Q: What surface does this minibinder cover on its target, an EthD domain-containing protein from Flavobacteriaceae?

The target is: MIKLTVLYPNNADVKFDKEYYTKQHSQLLSELLGDAIVASDVNFGLTGATPYIAAPYVVIANLTFASLDSFEKSFGANAAAILADLPNFTNAQPLVQISEVV

The starting binder is: QTFDYNASPEEKAQGDKDLMGMIQDWLDFQQLVLKVKKNGKKGFKKGIAKDKKAIKIFRKKYVDKGAVFADDFYNEMKKILKKAQ

The predicted pose of the binder on its target:
Amino acid sequence: MIKLTVLYPNNADVKFDKEYYTKQHSQLLSELLGDAIVASDVNFGLTGATPYIAAPYVVIANLTFASLDSFEKSFGANAAAILADLPNFTNAQPLVQISEVV
Amino acid sequence: QTFDYNASPEEKAQGDKDLMGMIQDWLDFQQLVLKVKKNGKKGFKKGIAKDKKAIKIFRKKYVDKGAVFADDFYNEMKKILKKAQ
């Protein structure tokens, strides 16, 4: 399985609309990617390693796909539309990582 | 014109590299546009010129070389820049 991880950095200037993300953006992902998503999760940062250290990421989102080919045909075909939605909920530049799930 | 995705291993490896590059270059472009909006009146003309240059570079790097999905990214870049002006 292949996992797409999207990490939204936390800093003094970050803006992130959690309600838009969990409702409107989530609906967009479901419409465009549909059954290609094997599993997903969204994590809102609470703290870093200790409670007085800020979480390094305001949001971490994971999308799991059956294979790299499935990821490319589904996410790849819709990536421009998905990424165009980012300014509607954040000013962050996310970090993006593709990983093999073992 | 539809393309059958039964490309050779070498063509598929290049396609995978192009997709991740387009995603990264798109994210970089989106930050350039956000900086123009954040700065408002200050440096607006120079900011738009940088955005137009980034779109031209993207076209030459991906669209002109026939990278899969490049047209979708390119069209969205143009829409975003049009809205920013």

A: It covers a helical stretch rich in alanine, leucine and phenylalanine, with acidic D69 and E72 at one end, plus neighbouring loop and strand residues. The binder uses mainly helix 1, supported by helix 3 and loops. All structures and binding changes here are computed predictions, not laboratory measurements.

Q: What does D16H, in binder helix 1, do?

A: Predicted affinity increases, making this mutant the current lead. The aspartate puts a negative charge beside target E72, whereas histidine hydrogen-bonds to E72 and also touches target L68. Relief of charge repulsion is a likely cause.

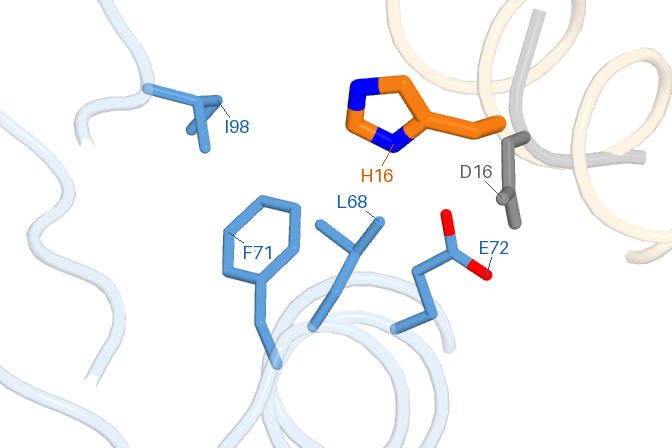
D16H is shown with the old side chain in gray, the new one in orange, and target L68, F71, E72 and I98 in blue. Here and below, any dashes link polar atoms that lie close in one sampled model; the text goes by what most predictions agree on, which may be fewer bonds.

Q: And W26F, further along that helix?

A: Predicted affinity increases, and the swap is kept. Either ring rests on target L83 and A84, but now binder L27 also reaches L83, and binder Q30 regains a hydrogen bond to its backbone. The smaller ring may let the helix settle better.

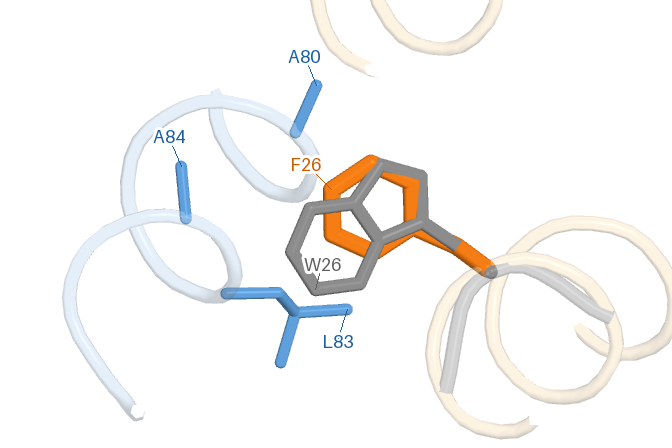
W26F sits beside target A80, L83 and A84.

Q: What about H16R, V36I and E76M together?

A: Predicted affinity is about the same, so the current lead stays. Arginine forms a salt bridge with target E72, position 36 has no steady target contact either way, and methionine adds target A80. Binder I23 and L27 each lose some packing.

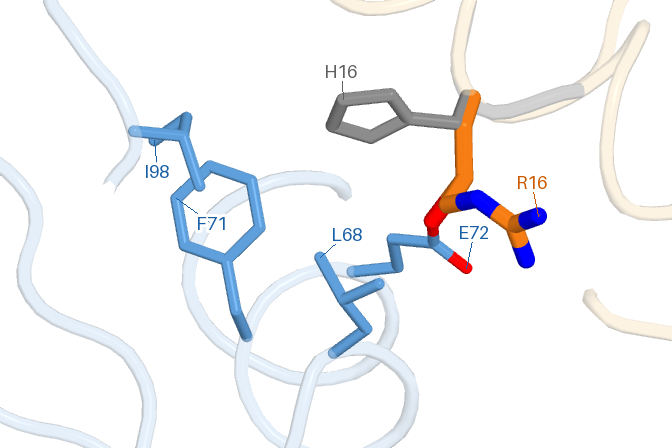
H16R appears with target L68, F71, E72 and I98.

Q: How do the loop swaps F3N and F69W fare with F73Y in helix 3?

A: Predicted affinity decreases sharply, and the binder cannot be placed reliably. In the current lead, F3 only grazes the target, while F69 covers target G76 and A77, and F73 covers target A79 and A80. Bulkier, more polar rings may fit these small residues poorly, but no single swap can be blamed.

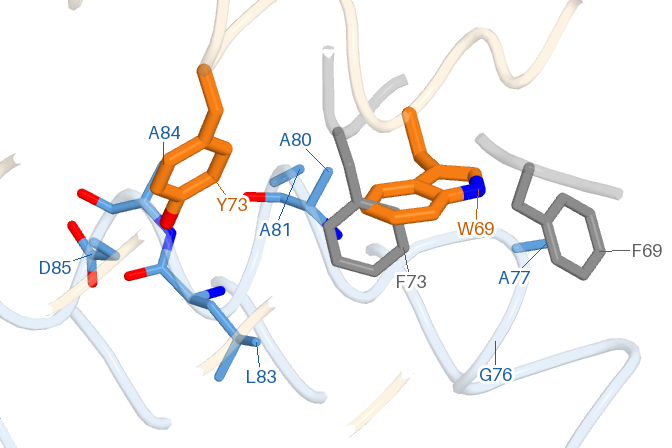
F73Y and F69W are laid onto the earlier design's pose, near target G76, A77, A80 and L83.

Q: What happens with Q31T in helix 1?

A: There is little change in predicted affinity. Glutamine hydrogen-bonds to the backbone of target N91, while threonine bonds to target Q93, so one polar contact seems to replace another. Q31 stays.

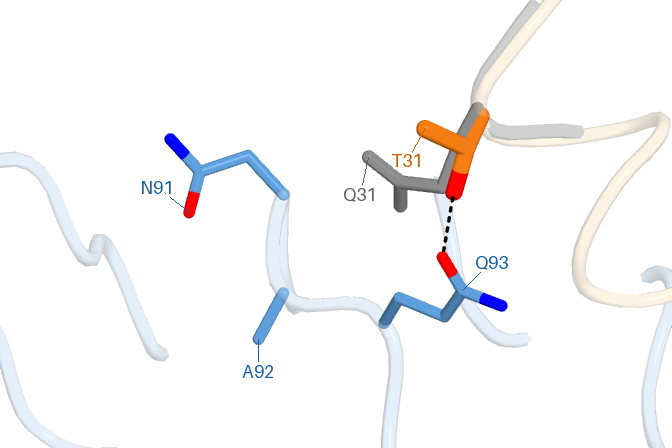
Q31T faces target N91, A92 and Q93.

Q: And H16E with L34K and F73W?

A: Predicted affinity decreases greatly, with no dependable bound structure. Glutamate would return a negative charge to the vicinity of target E72, a plausible penalty. However, the swaps also alter residues that touch target N91, A79 and A80, so the cause is unresolved.

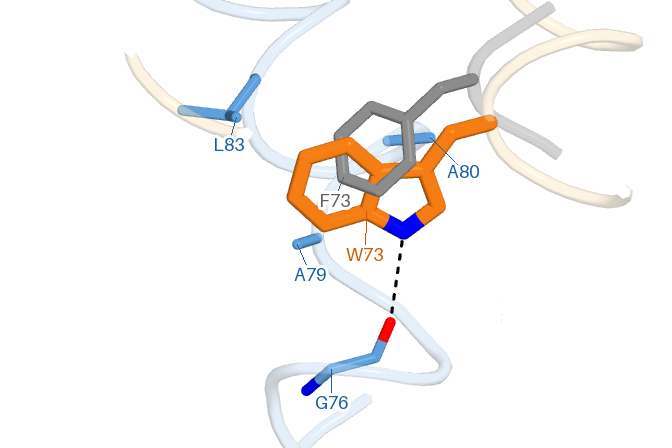
F73W is shown with target G76, A79, A80 and L83.

Q: What does L19T do in helix 1?

A: It brings a large decrease in predicted affinity and leaves the binder's placement uncertain. Leucine lies against target E72 and G76. Threonine is shorter, more polar and less favorable in helices, and probably cannot fill the space over that glycine.

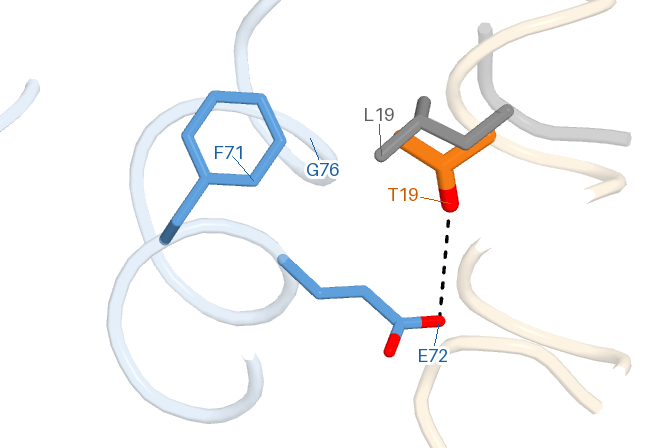
L19T appears with target F71, E72 and G76.

Q: How does H16R fare alone?

A: Predicted affinity holds steady. Arginine trades histidine's hydrogen bond to target E72 for a salt bridge, keeping contact with target L68 but losing I98. The charge pair brings no evident advantage, and histidine stays.

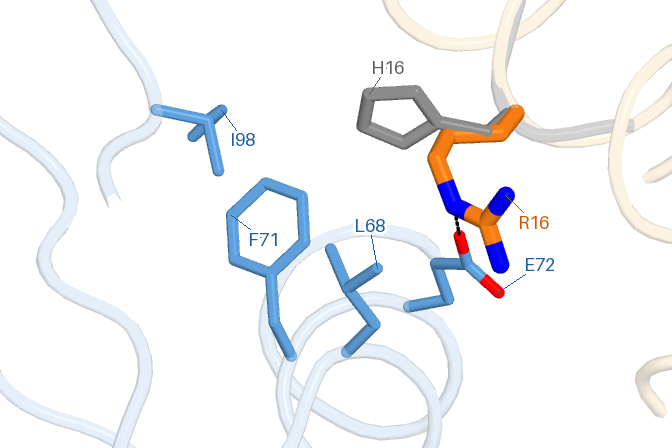
H16R is drawn among target L68, F71, E72 and I98.

Q: And H16F?

A: Predicted affinity is again similar. Phenylalanine gives up the hydrogen bond but nestles against target L68, F71, E72 and I98. Since histidine, arginine and phenylalanine all serve, avoiding a negative charge here appears to matter more than any particular bond.

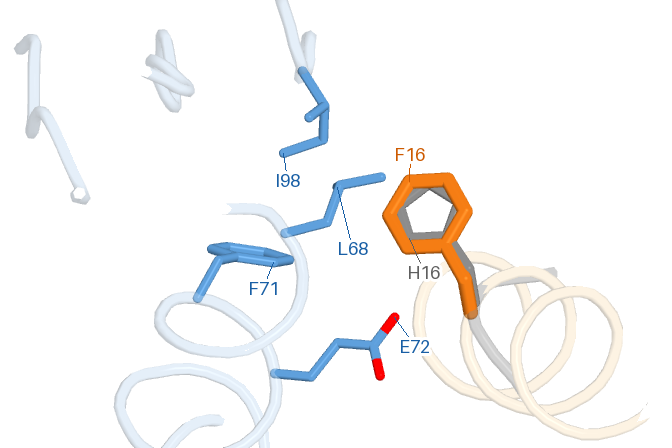
H16F faces target L68, F71, E72 and I98.

Q: What about F69I, in the loop before helix 3?

A: Predicted affinity decreases steeply. Phenylalanine covers target G76 and A77, whereas isoleucine leaves both and touches target A80. Glycine exposes the backbone, which a flat ring probably covers better than a branched side chain can.

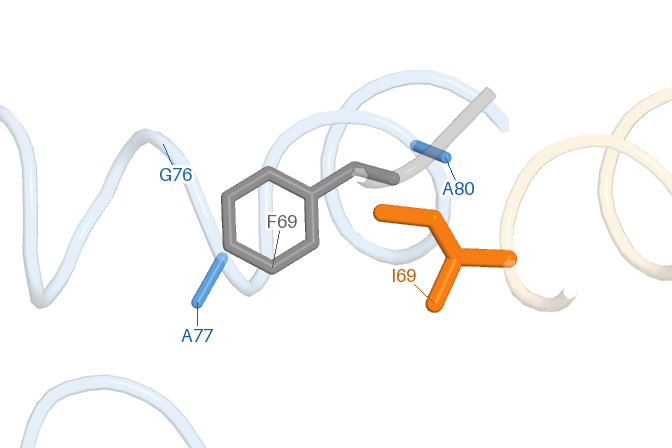
F69I is shown near target G76, A77 and A80, with the old binder laid onto the new pose.

Q: What comes of combining F26W, F69S and F73Y?

A: A large decrease in predicted affinity follows, with no trustworthy binding arrangement. This mutant restores the less favored tryptophan, removes the ring at 69 and adds a hydroxyl at 73. Losing the ring is a reasonable suspect given F69I, though the effects are not separated.

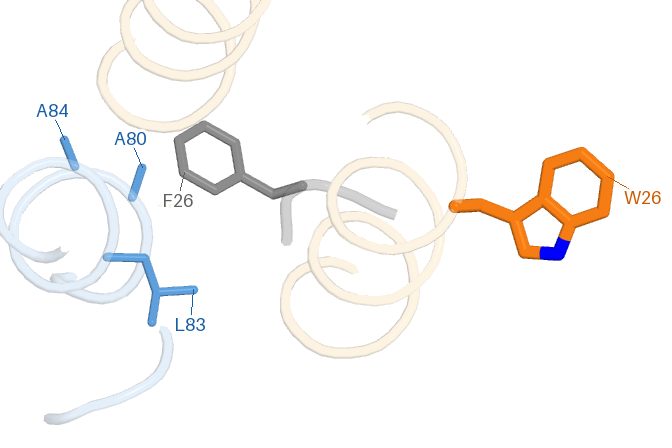
F26W is laid onto the earlier design's pose beside target A80, L83 and A84.

Q: And Y5P in the opening loop, G15R in helix 1 and D51L in helix 2?

A: Predicted affinity increases, and all three swaps enter the current lead. None of the replaced residues has a steady target contact. Now R15 forms salt bridges with target D69 and E72, and binder K12 also pairs with D69. P5 only brushes D69, and L51 makes no lasting contact. Charge complementarity is the likeliest explanation, although G15R is not assessed alone.

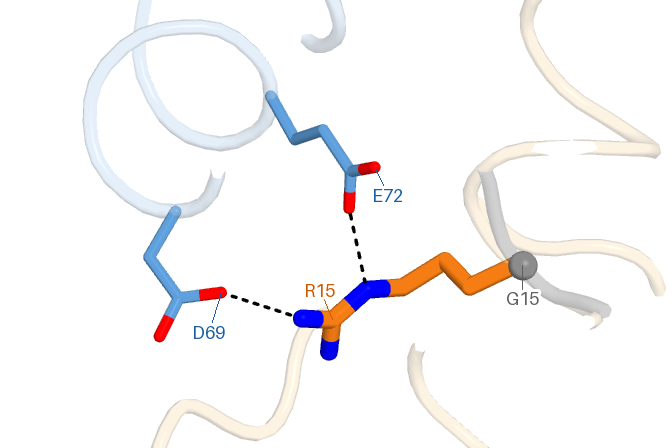
G15R is shown with target D69 and E72.

Q: What does L27F do in helix 1?

A: Predicted affinity barely moves, so leucine stays. The ring keeps leucine's contacts with target L83 and P94 and adds L86, Q93 and V96. The contacts do not explain why this broader packing brings no gain.

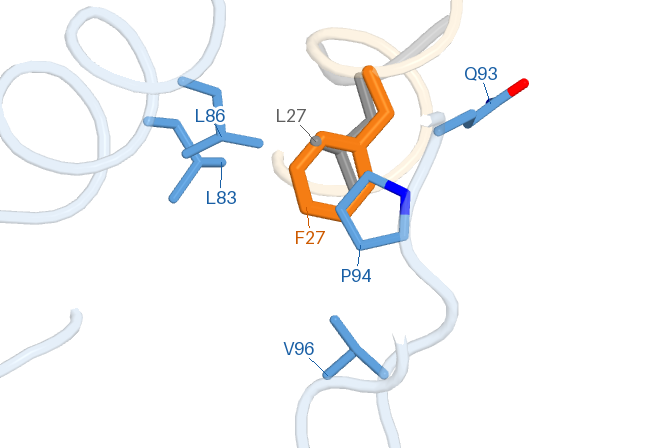
L27F lies among target L83, L86, Q93, P94 and V96.

Q: How about L34Q, later in that helix?

A: It leaves predicted affinity essentially unchanged. Both side chains touch target N91. Glutamine adds a hydrogen bond to its backbone, but binder Q31 loses its own, so the two may cancel.

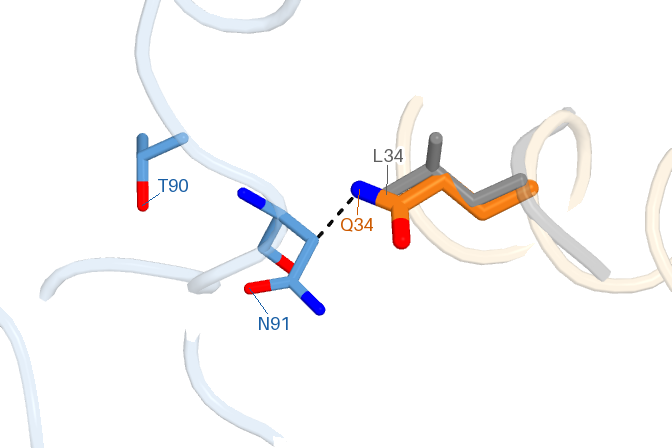
L34Q sits by target T90 and N91.

Q: And E76M alone, in helix 3?

A: Predicted affinity stays level. Glutamate touches target A84 and methionine also reaches A80, but that extra nonpolar contact seems to count for little.

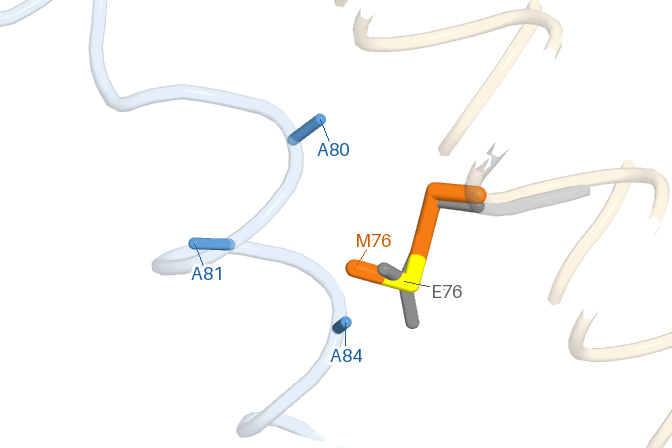
E76M appears with target A80, A81 and A84.

Q: What happens with D25Q in helix 1?

A: Predicted affinity is much the same. Neither residue steadily contacts the target, which probably explains why removing this charge has so little effect.

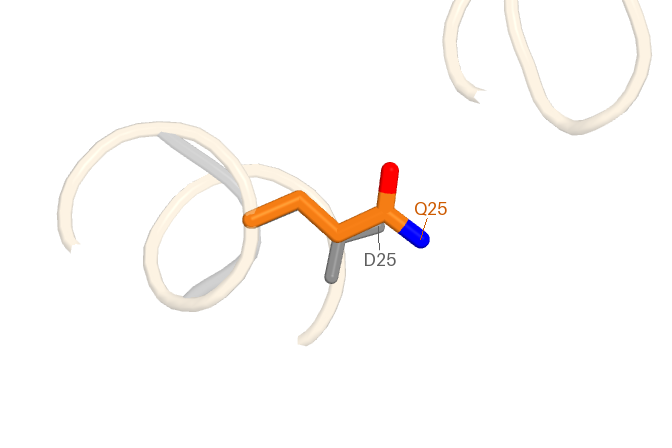
D25Q is shown with no target residue close enough to draw.

Q: What about R15T, M20H and D28F, all in helix 1?

A: Predicted affinity decreases. Position 15 loses its salt bridges to target D69 and E72. Methionine's packing against target F71 and I98 shrinks to a glancing contact with I98, and position 28 loses its hydrogen bond to target Q93. Any of these losses could contribute.

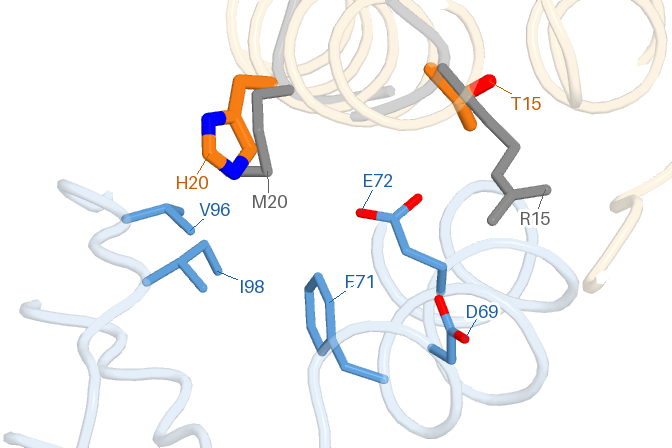
M20H and R15T are drawn with target D69, F71, E72 and I98.

Q: How does H16R fare with R15 next door?

A: Predicted affinity shows no real change, and histidine remains. Arginine keeps the contact with target L68, but no salt bridge replaces histidine's hydrogen bond to target E72, perhaps because binder R15 already engages it.

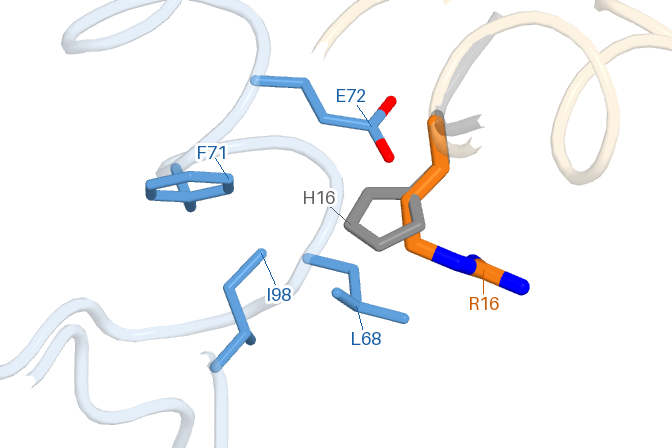
H16R is shown beside target L68, F71, E72 and I98.

Q: And L19Y?

A: Predicted affinity decreases. Tyrosine touches target F71, F75, G76 and A79 and hydrogen-bonds to the backbone of F75 and G76. Yet leucine's contact with target E72 disappears, and binder M20 loses target F71. Together with L19T, this suggests a site suited to a medium-sized nonpolar side chain.

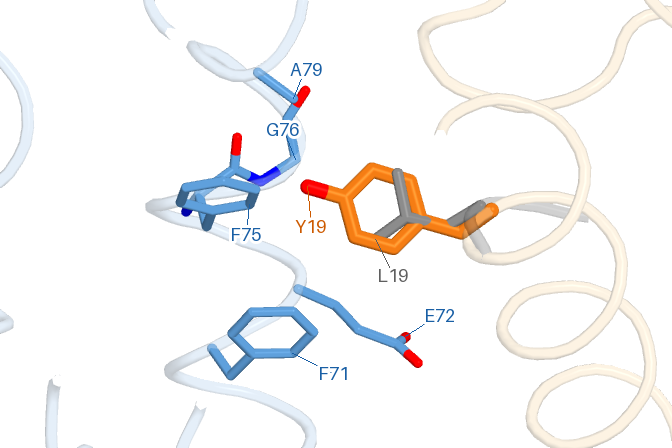
L19Y faces target F71, E72, F75, G76 and A79.

Q: Which design ranks highest overall?

A: It carries Y5P, G15R, D16H, W26F and D51L, and its predicted affinity is far above that of the start, with a confidently modelled interface.

Its sequence is: QTFDPNASPEEKAQRHKDLMGMIQDFLDFQQLVLKVKKNGKKGFKKGIAKLKKAIKIFRKKYVDKGAVFADDFYNEMKKILKKAQ

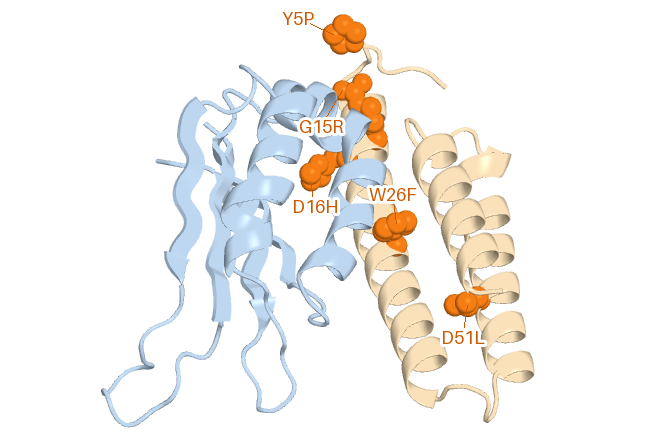
The whole final complex shows the target in pale blue, the binder in pale orange, and side chains that differ from the start as orange spheres.

Q: What does this target want from a binder?

A: The predictions favor a closely fitted nonpolar center with polar partners at either end. Binder L19 and F69, both over target G76, have the clearest preferences: a medium aliphatic side chain at 19 and a flat ring at 69. At 26, phenylalanine is favored over tryptophan against target L83 and A84. Binder M20, I23, L27 and F73 complete the center, though their individual needs are less certain.

At the acidic end, the favored design sets K12 and R15 against target D69, with R15 also reaching E72, while position 16 accepts histidine, arginine or phenylalanine. At the other end, binder D28, Q30 and Q31 hydrogen-bond to target Q93 and the backbone of L83 and N91.

The predictions argue against an acid at binder position 16, threonine or tyrosine at 19, and losing the ring at 69. Extra contacts alone, as at 27, 34 and 76, need not increase predicted affinity.